How can a small helical protein grip a site that mixes charged side chains, oily ones and exposed backbone? Every polar group it buries gives up water and needs a new partner, and every nonpolar group has to fit. Here the target is an SMI1/KNR4 family protein from Burkholderiales, or possibly one domain of it, and the binder is a 69-residue minibinder.

Target sequence: MEAIDKLIENARGAGTEVWIAGPATTADINAVECALQVEFPPLYREFLANYGAMSVGDSAVSGITDEGALVGNGGSVHFDTLRLRAEAGLPVQLVVVGVHEDGAYCLDTSRRMHGGECSVVNFEYHSNQHDAPIAADFQQWLMRFVLG

Starting binder: MTRAQREEIAFLQEELKPLRAERRSILRELGQAIADGDEEADDFWNAAQREVQAQINAVLAQIREVRAQ

Structure prediction before any mutation:
């Protein structure tokens, strides 16, 4: 998380608005995992524990806010994932971490890499499919697509 | 919202379409570069995705500005 804190400081120093929800509790993280029937990879779990949820300029990272783990609002990983499951046929192993205009960037929890990490894929509404991984893990995606 | 505002937003939404198509193409190339282990292509397509996203964000900001009038 030290590299992420540095990038947050750089973004703020450049005039970018950064909002951070604040640390999520283990109980809230477990509640979301239970509700979505997935296991979060370690780096995403660490993100939730340290930041909760985040927006950087126009980019948002779905997570857990002080409104609750199972809140029905955009920006909640619970809501964002269940909405796309219901409205777009999102496969049940995908966890939404970044909503965009054509779909969402998602963790693929069906395949575990070294250290238990999941790659990030781009899911698109039109195809109801996702392409090959666009990042090796959550932290690479966060640093490249949100904080970069 | 006025008729003029709705028309300007519709125009800006049409400008988003080619940018979103470009982003989809860039993301497919990035995924291929990662799968191939091609570091040079990976760097190129990562830079391209950042640029197209900045262009999309600029249009979205214009839409927000029109809605706030």
């Amino acid at each position: 998380m030290e590299a992420i804190d540095k990038l947050i400081e750089n973004a703020r120093g450049a005039g970018t608005e950064v909002w951070i929800a604040g640390p999520a509790t283990t109980a809230d993280i477990n509640a979301v995992e239970c509700a979505l029937q997935v296991e979060f990879p370690p780096l995403y779990r660490e993100f939730l524990a340290n930041y909760g949820a985040m927006s950087v300029g126009d980019s948002a990272v779905s997570g857990i806010t002080d409104e609750g783990a199972l809140v029905g609002n955009g920006g909640s990983v619970h809501f964002d994932t269940l909405r796309l499951r219901a409205e777009a046929g999102l496969p049940v192993q995908l966890v939404v971490v970044g909503v965009h205009e054509d779909g969402a960037y998602c963790l693929d929890t069906s395949r575990r890499m070294h250290g238990g990490e999941c790659s990030v894929v781009n899911f698109e509404y039109h195809s109801n499919q996702h392409d090959a991984p666009i990042a090796a893990d959550f932290q690479q995606w966060l640093m490249r697509f949100v904080l970069g | 919202m006025t008729r003029a505002q709705r028309e300007e937003i519709a125009f800006l939404q049409e400008e988003l379409k080619p940018l979103r198509a470009e982003r989809r193409s860039i993301l497919r190339e990035l995924g291929q570069a990662i799968a191939d282990g091609d570091e040079e292509a990976d760097d190129f397509w990562n830079a391209a995705q950042r640029e197209v996203q900045a262009q999309i964000n600029a249009v979205l900001a214009q839409i927000r500005e029109v809605r706030a009038q």

All structures and binding outcomes here are computed, not measured. Each variant is compared with its parent, the best design so far. Replacements are always in the binder, and the residues they contact belong to the target.

The binder's Asp42, in its second helix, forms a salt bridge with the target's Arg144. Does D42Y increase binding, decrease it or leave it unchanged?

Prediction: Binding increases, and this variant becomes the parent. Tyr42 lies against Arg144 and hydrogen-bonds to the backbone of Ile134. A ring that reaches both probably offers more than an exposed charge pair.

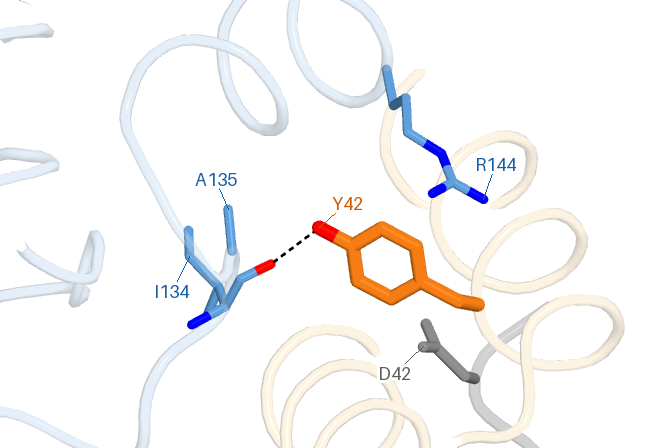
D42Y beside the target's Ile134, Ala135 and Arg144, with the old side chain gray, the new one orange and target residues blue. Here and below, any dashes link polar atoms that lie close in one sampled model; some don't hold up in repeat predictions, and the text doesn't count them.

Further along that helix, Asn57 rests against the target's Asp58. True or false: N57V would outperform the parent?

Prediction: False, it falls far behind. Val57 still touches Asp58, but cannot hydrogen-bond through its side chain and is less suited to a helix. Either could contribute.

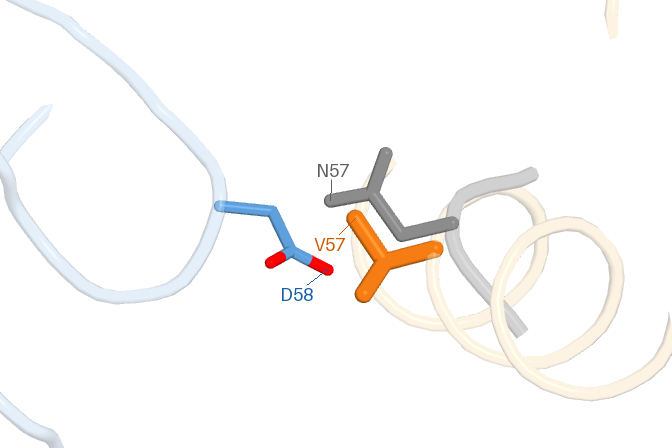
N57V beside the target's Asp58.

Take the same Asn57, next to Asp58. Does N57R make the binder less sticky?

Prediction: Yes, much less sticky. Arg57 keeps the Asp58 contact, hydrogen-bonds to Ser59 and forms a salt bridge with Glu101, while some packing elsewhere is lost. These contacts do not explain so large a drop, though both variants suggest that a compact polar residue suits this position.

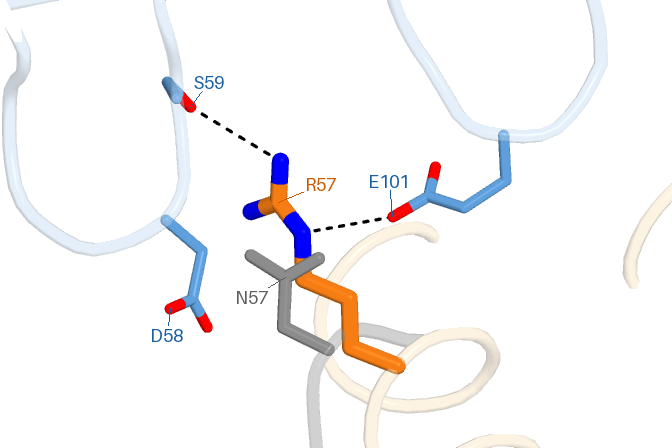
N57R with the target's Asp58, Ser59 and Glu101.

In the first helix, Leu27 nestles against the target's Asn122, Ile134 and Phe145. Does L27S make a better binder?

Prediction: No, a far worse one, with no reliable bound arrangement. Serine is probably too small and polar to cover this largely oily patch.

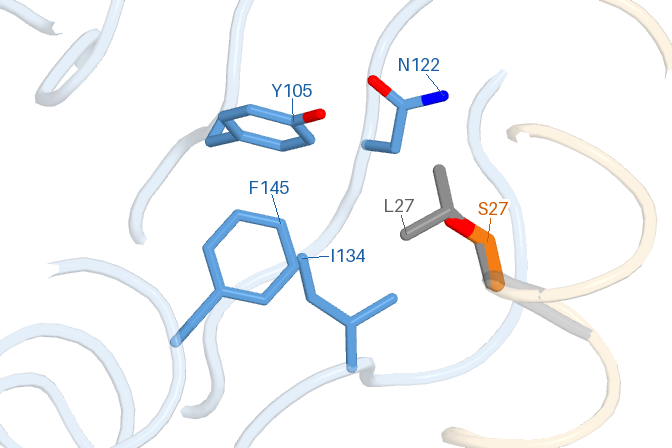
L27S overlaid on the parent's pose, with the target's Tyr105, Asn122, Ile134 and Phe145.

The binder's Arg20 pairs with Glu101 and Asp102, and its Asn46 touches Arg144. Does R20K + N46Y raise binding, lower it or leave it alone?

Prediction: Binding drops sharply. Lys20 keeps the Asp102 salt bridge, and Tyr46 meets Arg144 and Phe145, but the binder's Gln49 and Arg50 lose hydrogen bonds to the target's backbone. The new ring may displace them, although neither replacement is tested alone.

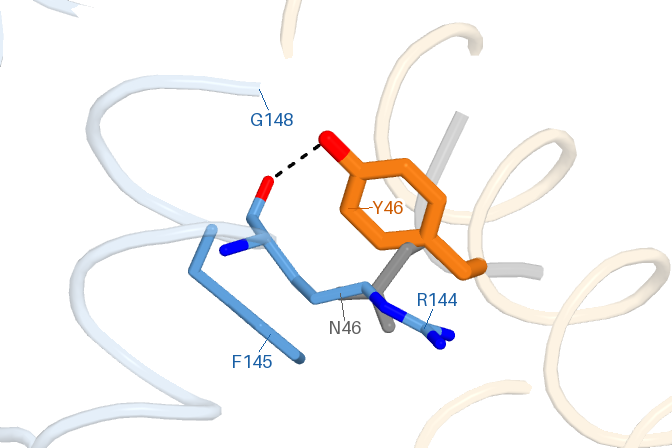
N46Y near the target's Arg144, Phe145 and Gly148.

The binder's Arg23 bridges to Glu101 and Asp102, and its Arg24 touches Glu124. Its Leu30 contacts Ile134 and Phe145, while its Gln49 hydrogen-bonds to the Phe145 backbone. True or false: R23K + R24I + L30W + Q49F would beat the parent?

Prediction: False, it does far worse, and no convincing complex emerges. Crowding by the new rings or lost polar contacts could be responsible, but no single replacement can be blamed.

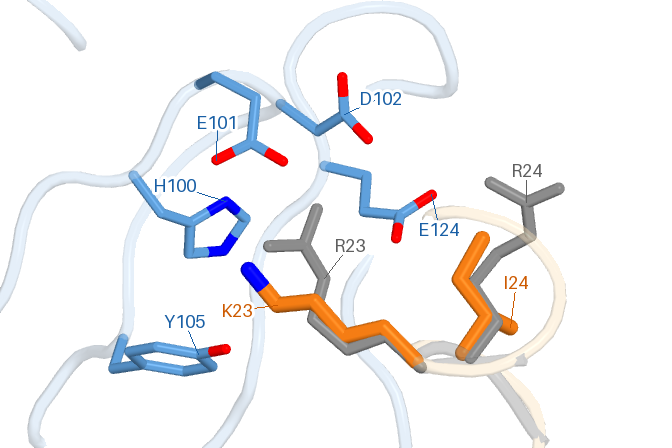
R23K + R24I overlaid on the parent's pose, near the target's Glu101, Asp102 and Glu124.

The binder's Tyr42 links Ile134 and Arg144, and its Asn46 also touches Arg144. Is Y42D + N46G less sticky?

Prediction: Yes, by a wide margin. Asp42 regains its salt bridge but loses the bond to Ile134, and Gly46 makes no lasting contact. This agrees with the earlier preference for tyrosine, though the glycine's share is unknown.

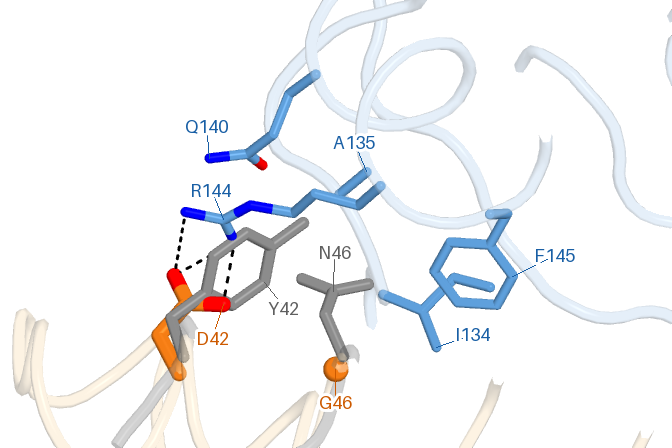
Y42D + N46G near the target's Ile134, Arg144 and Phe145.

The binder's Gly31 only grazes Pro133, while its Tyr42 holds Ile134 and Arg144. Does G31L + Y42R improve the binder?

Prediction: No, it is far worse and cannot be placed on the target with confidence. Leucine may lack room, and Arg42 would bring a positive charge up to the target's Arg144.

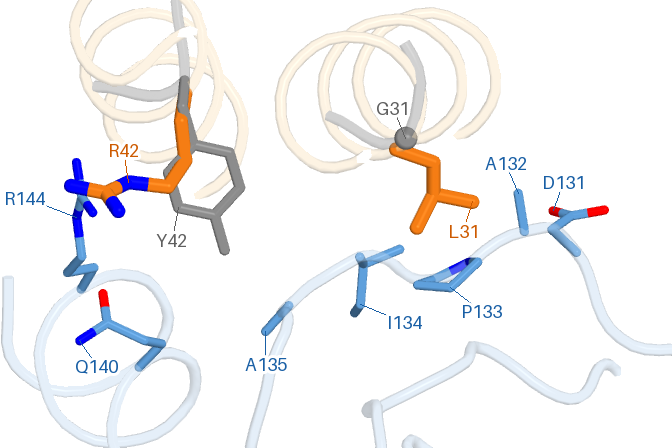
G31L + Y42R overlaid on the parent's pose, near the target's Pro133, Ile134 and Arg144.

Return to the binder's Arg20, paired with Glu101 and Asp102, and its Leu27, against Asn122, Ile134 and Phe145. Is binding with R20K + L27F stronger, weaker or unchanged?

Prediction: Stronger, and both replacements pass into the new parent. Lys20 keeps a salt bridge to Asp102, while Phe27 retains leucine's partners and adds Tyr105. Fuller coverage of the oily patch is a plausible reason, but the two effects are not separated.

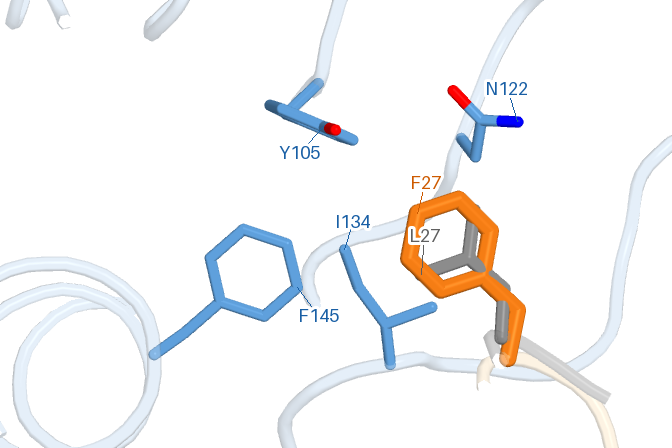
L27F among the target's Tyr105, Asn122, Ile134 and Phe145.

The binder's Arg23 pairs with Glu101 and Asp102, and its Ile34 covers Pro133 through Ala135. Its Asn46 touches Arg144 and Phe145, and its Leu60 touches Glu101. True or false: R23Y + I34V + N46H + L60F would outdo the parent?

Prediction: False, it trails badly, with no dependable pose. Removing the positive charge beside the acidic loop is one possible cause among several.

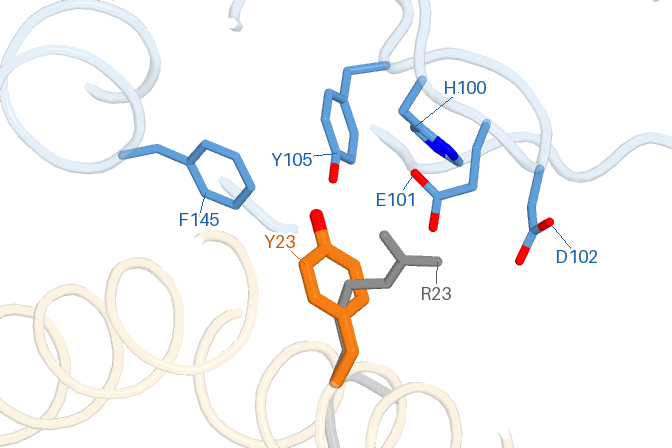
R23Y overlaid on the parent's pose, near the target's Glu101, Asp102 and Tyr105.

The binder's Phe27 fills the oily patch, its Ile34 covers Pro133 through Ala135, and its Asn46 touches Arg144 and Phe145. Its Arg50 hydrogen-bonds to the Arg144 backbone. Does F27Y + I34K + N46G + R50K lose stickiness?

Prediction: Yes, a great deal, and the binder docks differently. Tyr27 keeps only Phe145, now bonding to its backbone. Gly46 just brushes Arg144, and neither lysine holds a contact. Adding polar groups at nonpolar contacts may contribute.

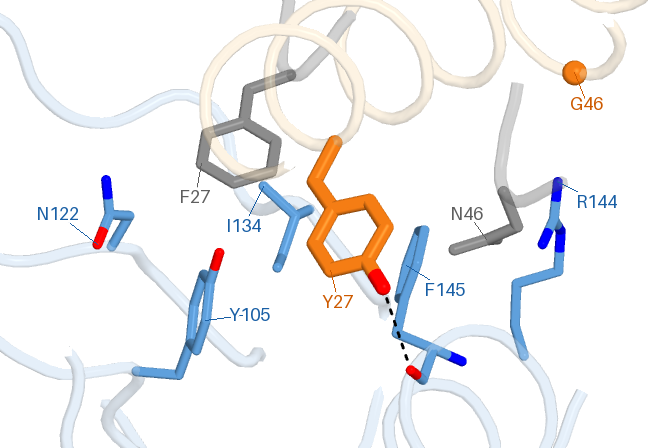
F27Y + N46G with the target's Tyr105, Ile134, Arg144 and Phe145.

The binder's Arg23 still pairs with Glu101 and Asp102, and its Leu30 lies on Ile134 and Phe145. Is R23Q + L30I a better binder?

Prediction: No, a worse one. Neutral Gln23 loses the salt bridges and merely skims Tyr105, while Ile30 keeps Ile134 but loses Phe145. Either loss could matter.

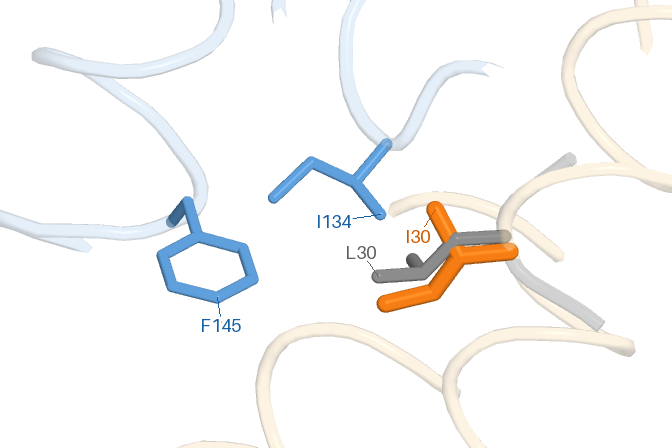
L30I beside the target's Ile134 and Phe145.

Near the end of the second helix, Glu65 has no lasting target contact. Does E65Q increase, decrease or preserve binding?

Prediction: Binding is about the same, and the parent stays. Gln65 also sits clear of the target, which probably explains why the charge matters little.

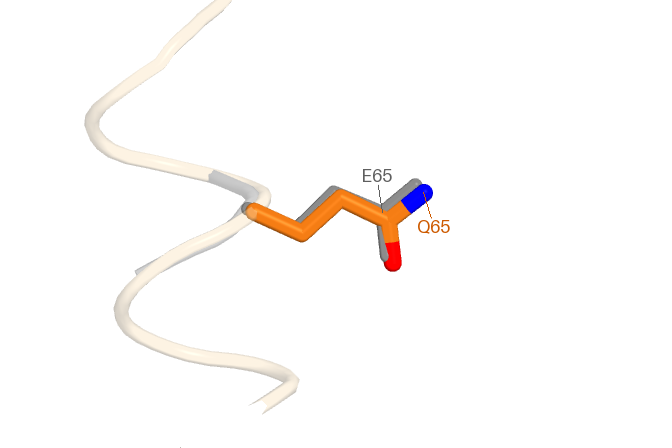
E65Q, with no target residue close enough to draw.

The binder's Glu8 and Glu65 lie away from the interface. Its Ile34 covers Pro133 through Ala135, and its Asn46 touches Arg144 and Phe145. True or false: E8R + I34V + N46G + E65Q would outperform the parent?

Prediction: True, and all four replacements are carried forward. Arg8 and Gln65 stay clear, Val34 shifts to Ala135 and Ala136, and Gly46 makes only glancing contact. The binder's Arg50 gains a hydrogen bond to the Phe145 backbone, and its Gln53 gains one to Glu101. Smaller side chains may let the helices settle closer, but both I34V and N46G also occur in losing variants, so context seems to matter.

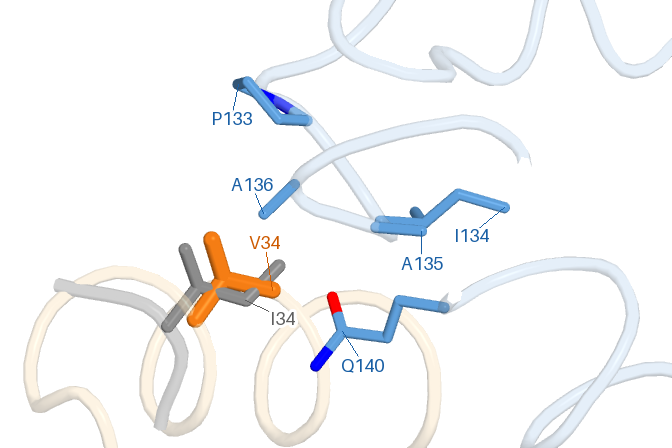
I34V near the target's Pro133, Ile134, Ala135 and Ala136.

The binder's Arg50 now bonds to the backbone of Arg144 and Phe145 and touches Gly148, while its Gln53 bonds to Glu101. Is R50L + Q53Y less sticky?

Prediction: Yes, far less, with no trustworthy docking. Leucine's side chain cannot supply those hydrogen bonds, and tyrosine may fit poorly in place of glutamine.

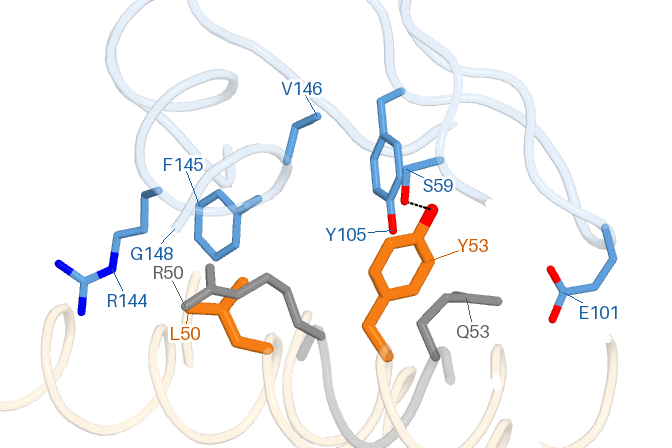
R50L + Q53Y overlaid on the parent's pose, near the target's Glu101, Arg144, Phe145 and Gly148.

Consider Arg50 alone, with those same contacts to Arg144, Phe145 and Gly148. Does R50K make a better binder?

Prediction: No, a much worse one. Lys50 keeps only the Phe145 backbone bond, and the binder's Lys20 and Arg23 shift toward Glu124. Charge alone seems insufficient: arginine's broad tip can probably span neighboring backbone oxygens as lysine's cannot.

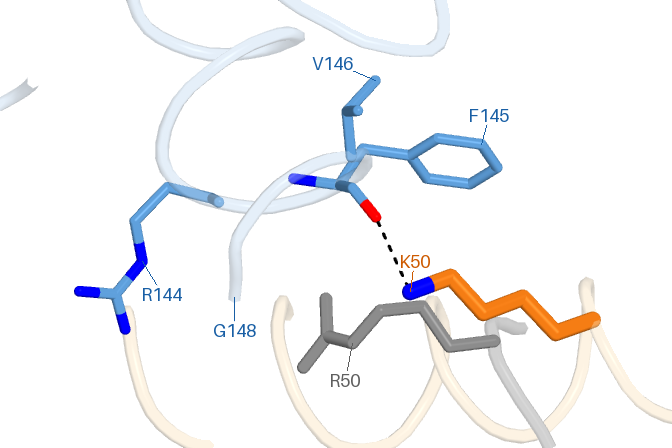
R50K near the target's Arg144, Phe145, Val146 and Gly148.

The best design overall carries E8R + R20K + L27F + I34V + D42Y + N46G + E65Q. It has a confidently modelled interface and is predicted to bind far better than the start.

Final binder: MTRAQRERIAFLQEELKPLKAERRSIFRELGQAVADGDEEAYDFWGAAQREVQAQINAVLAQIRQVRAQ

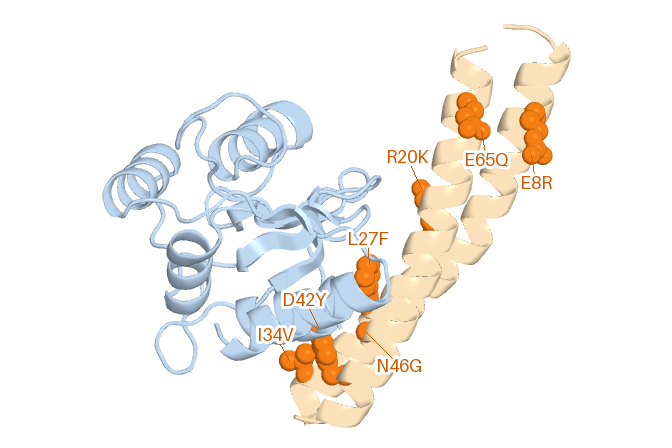
The final complex, with the target pale blue, the binder pale orange and side chains that differ from the start as orange spheres.

For this target, the predictions favor a nonpolar center with well-placed polar contacts around it. Binder Phe27 covers the target's Tyr105, Asn122, Ile134 and Phe145, with binder Leu30 and Val34 alongside. Binder Tyr42 joins the target's Ile134 backbone to Arg144, which also pairs with binder Glu39 and Asp43. Positive side chains at binder positions 20 and 23 meet the target's Glu101 and Asp102. Binder Gln49 and Arg50 bond to exposed backbone around the target's Phe145, and binder Gln53 bonds to Glu101.

The predictions argue against a small polar residue at binder position 27, aspartate at 42, lysine at 50, and valine or arginine at 57. More tentatively, since the evidence comes from combined replacements, they discourage rings at 46 and loss of the charge at 23.